# Residue replacements in a minibinder against Legionella spermidine synthase

The target is spermidine synthase from Legionella.

Target sequence: MWKTLAGQCIFATPNGAKVHQNLFYRWLTLGSDSLQSMINRRNPAKPGLSYIKHLTFAVRTQPADCCLLGLGGAGVAHALAPLFPSLSMLAVENNPEVIHIAYKYFMAGEIKNLHVLQEDANLFVQQHTRRYHHVLLDLYEAHSFPSHCNTPKFFNACYNLLYKNGILAVNLANINEHWSIFRHIHTQFNGNLIALPVKNTANLIILACRTATLSPYLETLRKSGELKKLFWEPRWGHVAEI

Starting minibinder: SVVDEVRSVLKDSGLLTEKAESILEDAAETGDIEDMYDDLMDELDYIADHSEYDVYDEVEEAMEKTAKLVIADHKANQ

Every effect reported here, like every structure, comes from computation rather than measurement.

## Y37L and D49W

With Y37L and D49W, predicted binding is much weaker. Both sit in binder helix 3. Y37 packs against target F24 and hydrogen-bonds to Y25; leucine touches W2 and F24 but cannot make that bond. Tryptophan at 49 trades a salt bridge to target K53 and a backbone hydrogen bond to K228 for contacts with K199. Binder D45 and E60 also lose polar contacts, which may outweigh the new ones.

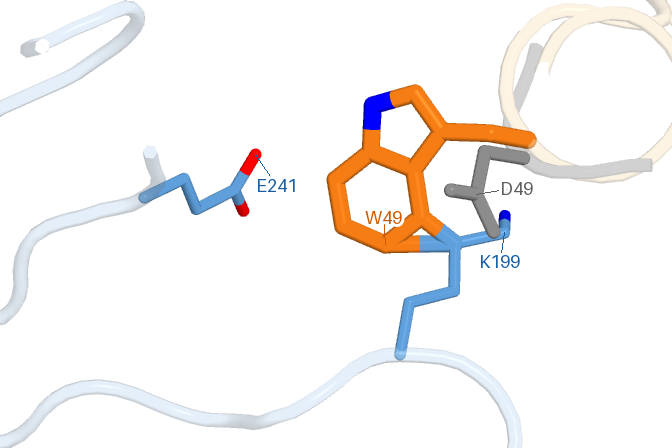
D49W near target K199 and E241, with the old binder overlaid on the new pose (old side chain gray, new orange, target residues blue). In every panel, a dashed line is a polar contact in that particular model; some don't hold up in repeat predictions, and the text doesn't count them.

## Y37K and M63Y

Y37K with M63Y is predicted to diminish binding sharply. The model cannot place this candidate reliably, so its contacts are unknown. Lysine may be a poor partner for target F24, or tyrosine may crowd target W2, where M63 of binder helix 4 packs.

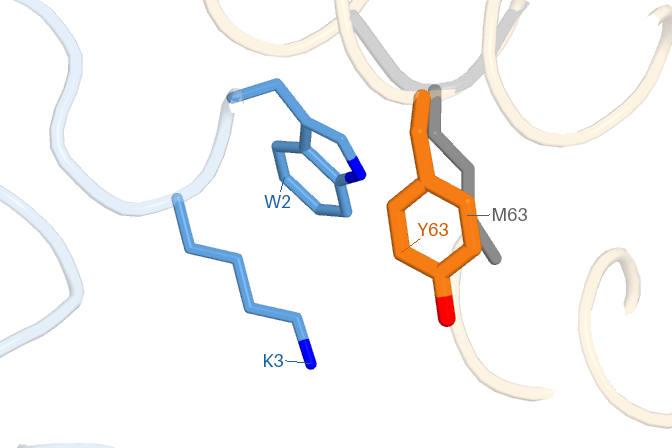
M63Y overlaid on the earlier design's pose, beside target W2 and K3.

## A48E and M63K

The pairing of A48E and M63K is predicted to boost binding, and this candidate becomes the parent sequence. Position 48, in helix 3, has no persistent target contact before or after. K63 packs against target W2 as methionine does, plausibly using its long hydrocarbon stem. These contacts do not explain the gain or show which replacement supplies it.

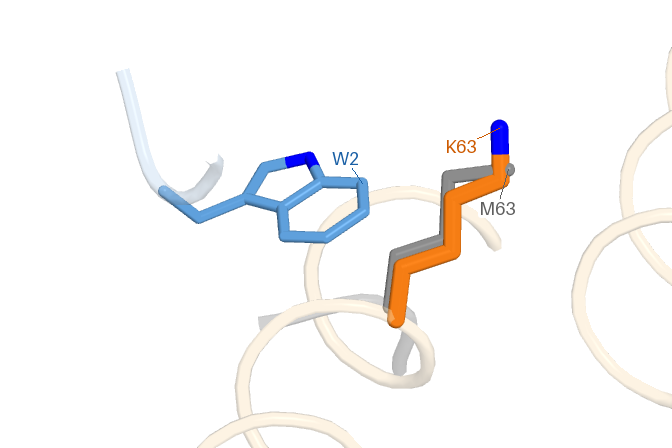
M63K beside target W2.

## E64D and H74Y

Predicted binding is far weaker with E64D and H74Y, both in helix 4. D64 still touches target W2, and Y74 still touches target L23. However, binder E34 loses the parent's contact with target F24, and binder I71 loses its contact with L23. The shorter acid or larger ring may shift the fit, but the cause is unclear.

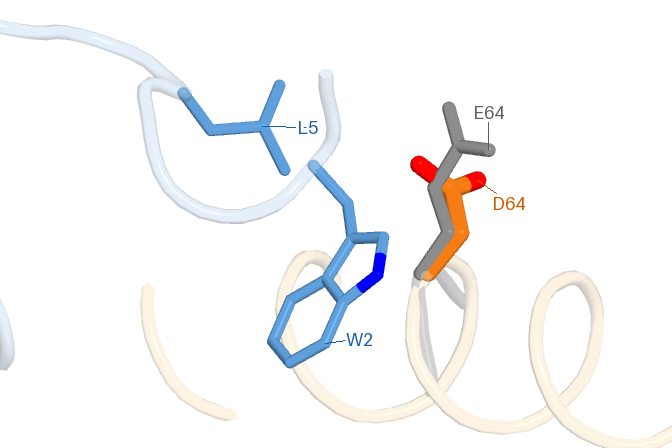
E64D with target W2 and L5.

## D42E and E64R

D42E and E64R leave predicted binding about the same, so the parent sequence stays. In helix 3, the longer E42 keeps the salt bridge to target K46 and adds packing against it. R64 still rests on target W2 despite the charge reversal, suggesting that this contact does not need an acid.

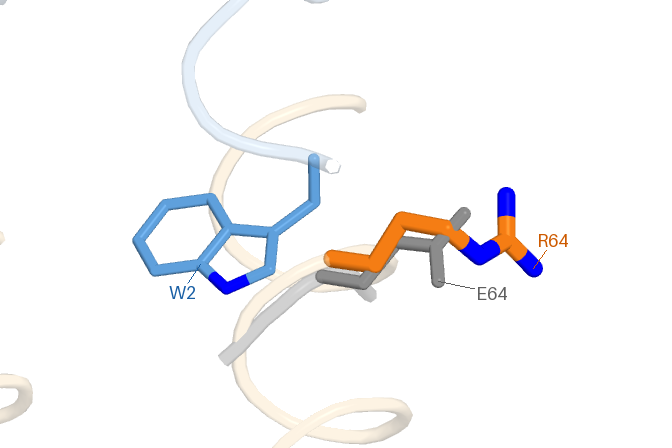
E64R beside target W2.

## Y37F and E60L

Predicted binding barely changes with Y37F and E60L, and neither is carried forward. Without the hydroxyl, F37 loses the hydrogen bond to target Y25, but it packs against both W2 and F24. In helix 4, leucine gives up E60's hydrogen bond to target W2 and only grazes that residue. The added aromatic packing may offset these losses.

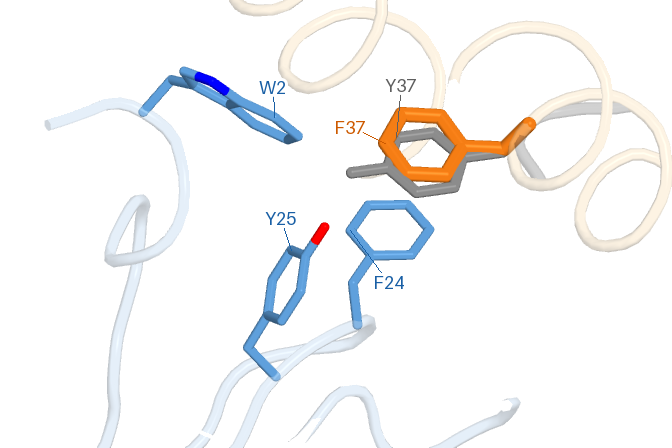
Y37F among target W2, F24 and Y25.

## Y37F and D38S

Combining Y37F with D38S has little effect on predicted binding, leaving the parent in place. F37 again contacts target W2 and F24, while binder I71 moves from target L23 to F24. The short, neutral S38 in helix 3 loses aspartate's salt bridge and nearly all its contact with target R42. That bridge appears dispensable in this combination.

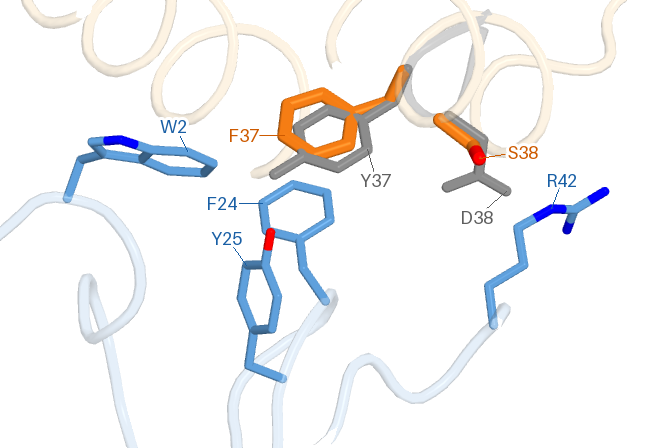
Y37F and D38S with target W2, F24, Y25 and R42.

## Y37F and E64Q

Y37F with E64Q is predicted to bind about as well as the parent, which is retained. F37 makes the same exchange of a hydrogen bond for aromatic packing, and binder I71 takes over from E34 against target F24. Glutamine preserves glutamate's length and its contact with target W2, another hint that charge matters little at 64.

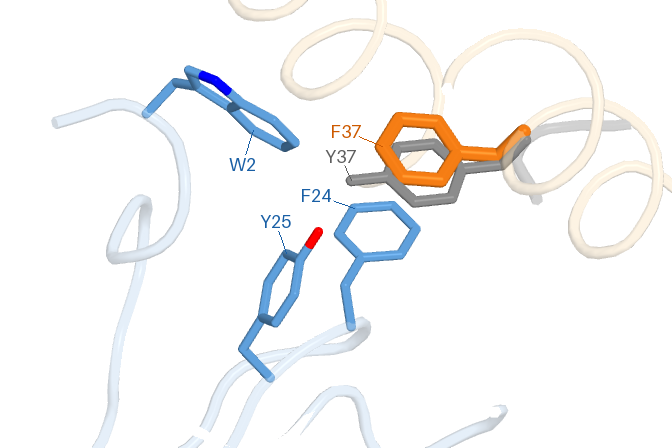
Y37F next to target W2, F24 and Y25.

## Y56F and E60D

For Y56F and E60D, predicted binding is essentially unchanged, and neither is kept. Both helix 4 replacements preserve their contacts: F56 packs against target N200 without a hydroxyl, and the shorter D60 still hydrogen-bonds to target W2.

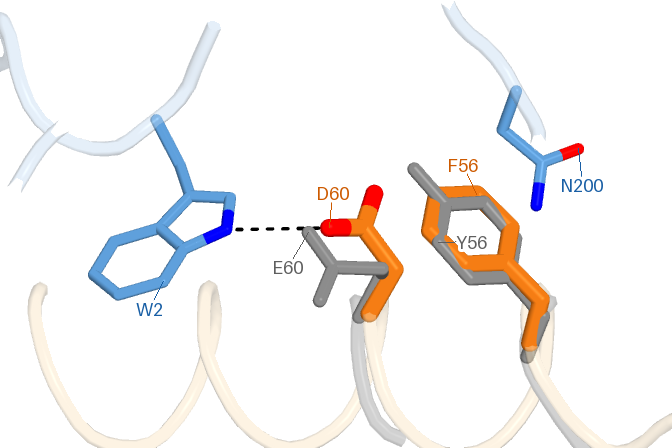
Y56F and E60D with target W2 and N200.

## E5K and D38S

E5K plus D38S is predicted to diminish binding greatly. Binder position 5, in helix 1, has no lasting target contact with either side chain. S38 loses hold of target R42, and binder E34 leaves target F24. Since D38S is tolerated alongside Y37F, the lost bridge is an incomplete explanation. F37 may compensate there, or K5 may make the binder less attractive to the target's positive residues.

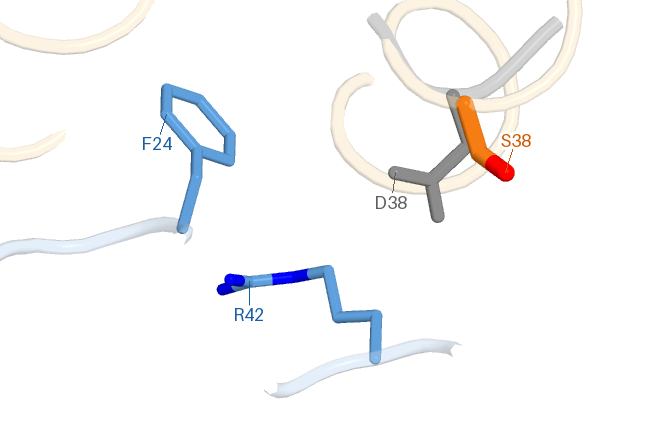
D38S near target F24 and R42.

## D54W and E60F

Introducing D54W and E60F makes predicted binding much weaker. In the parent, D54 reaches from a binder loop to form a salt bridge with target K199; tryptophan finds no stable contact. F60 packs against target W2 in place of a hydrogen bond. Losing that bond is tolerated in the E60L candidate, so the missing salt bridge or the added bulk seems a likelier cause.

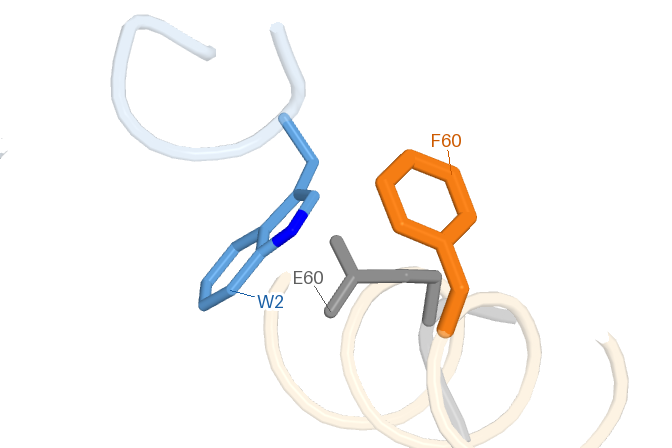
E60F beside target W2.

## Y37F and E64I

Predicted binding is far weaker for Y37F with E64I, and no dependable bound structure emerges. Y37F with E64Q is neutral, which points to isoleucine in this setting. Its branching near the backbone might suit helix 4 or the fit against target W2 poorly, but there are no reliable contacts to confirm this.

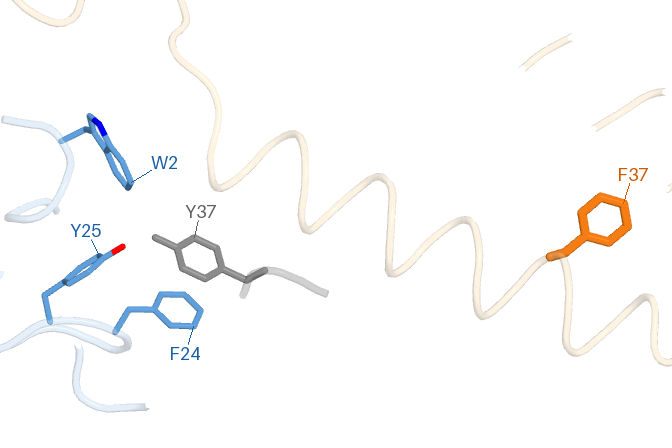
Y37F overlaid on the earlier design's pose, with target W2, F24 and Y25.

## E34K and E64T

E34K and E64T produce no clear change in predicted binding, so the parent stands. In helix 3, K34 swaps a salt bridge with target R42 for a nearby like charge, yet keeps packing against F24 and R42 and also reaches L23. Packing may therefore matter more than charge here. T64 still touches target W2; threonine also branches near the backbone, so branching alone cannot explain the E64I result.

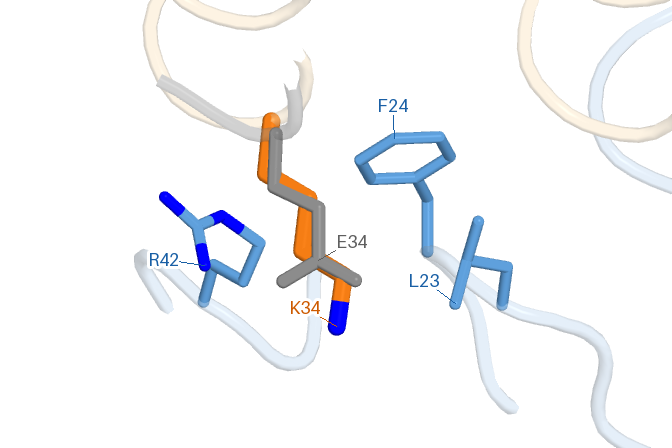
E34K with target L23, F24 and R42.

## Y37E and D42L

Together, Y37E and D42L are predicted to diminish binding severely, and the binder's placement becomes uncertain. Glutamate would put a charge where an aromatic ring meets target F24, while leucine cannot form D42's salt bridge with target K46. Either could account for the decline.

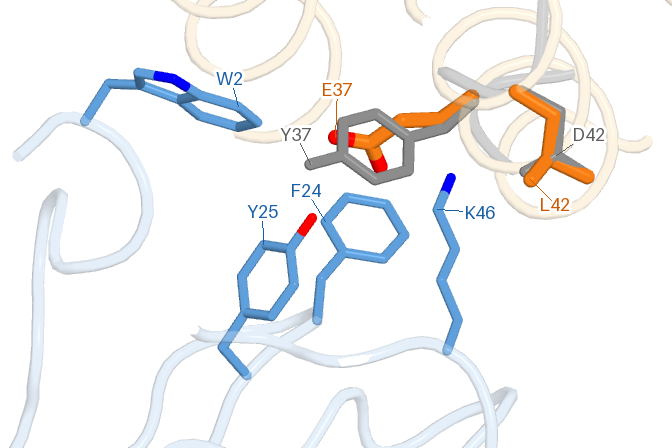
Y37E and D42L overlaid on the earlier design's pose, with target W2, F24, Y25 and K46.

## E34V and M41F

With E34V and M41F, both in helix 3, predicted binding is substantially weaker. V34 still touches target R42 but loses the salt bridge and the contact with F24. F41 packs against target W2, as methionine does, while binder Y37 loses its hydrogen bond to target Y25. Valine may be too short, or the rigid ring may fit less well than flexible methionine.

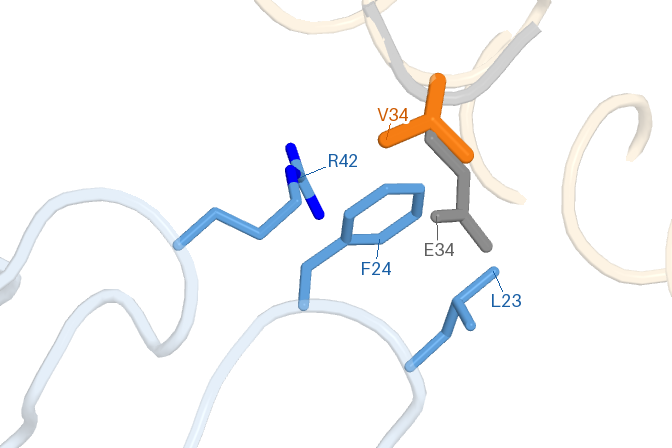
E34V near target L23, F24 and R42.

## E34L and Y37F

Predicted binding is stronger with E34L and Y37F, making this candidate the new parent sequence. L34 gives up the salt bridge to target R42 and the contact with F24, but packs against L23 and R42. F37 contacts target W2 and F24, and binder I71 gains F24 as well. A more continuous hydrophobic patch plausibly repays the lost polar bonds. Y37F brings no gain with its other partners, suggesting that leucine contributes, although E34L is never tested alone.

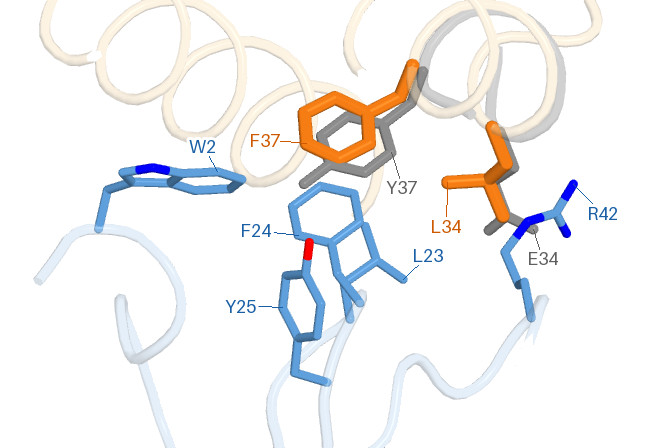
E34L and Y37F with target W2, L23, F24, Y25 and R42.

## The resulting design and the target's preferences

The best design carries E34L, Y37F, A48E and M63K. Its interface is modelled with confidence, and its predicted binding is much stronger than that of the starting minibinder.

Final sequence: SVVDEVRSVLKDSGLLTEKAESILEDAAETGDILDMFDDLMDELDYIEDHSEYDVYDEVEEAKEKTAKLVIADHKANQ

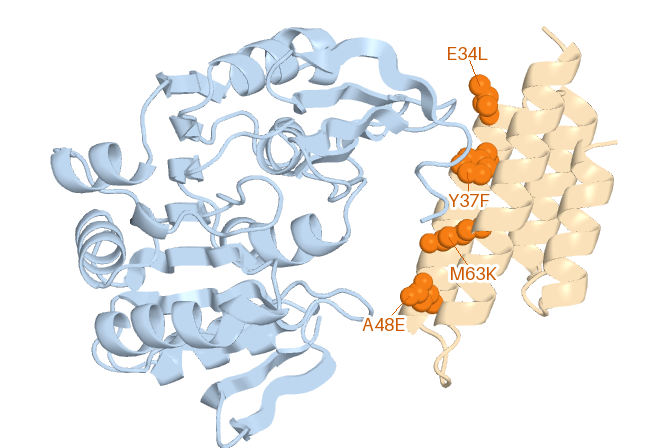
The whole final complex, with the target pale blue, the binder pale orange and the side chains that differ from the start as orange spheres.

The predictions favor close packing around the target's loop residues W2, L23 and F24. On the binder, that means leucine at 34 paired with phenylalanine at 37, supported by V70, I71 and H74. Binder M41, K63, E64 and A67 surround target W2. Position 64 accepts arginine, glutamine or threonine in the pairs tested, but candidates with aspartate or isoleucine there fare poorly.

The favored design also presents acids to the target's positive side chains: binder D35 and D38 meet R42, while D42 and D45 meet K46. Binder D49 makes a backbone hydrogen bond to target K228, and an aromatic ring at 56 packs against target N200.

The predictions argue against removing the aromatic ring at binder position 37, exchanging the acids at 42, 49 or 54 for hydrophobic residues, and adding rings at 41, 60 or 63 beside target W2. Because every candidate carries two replacements, these cautions describe combinations and remain tentative for any single position.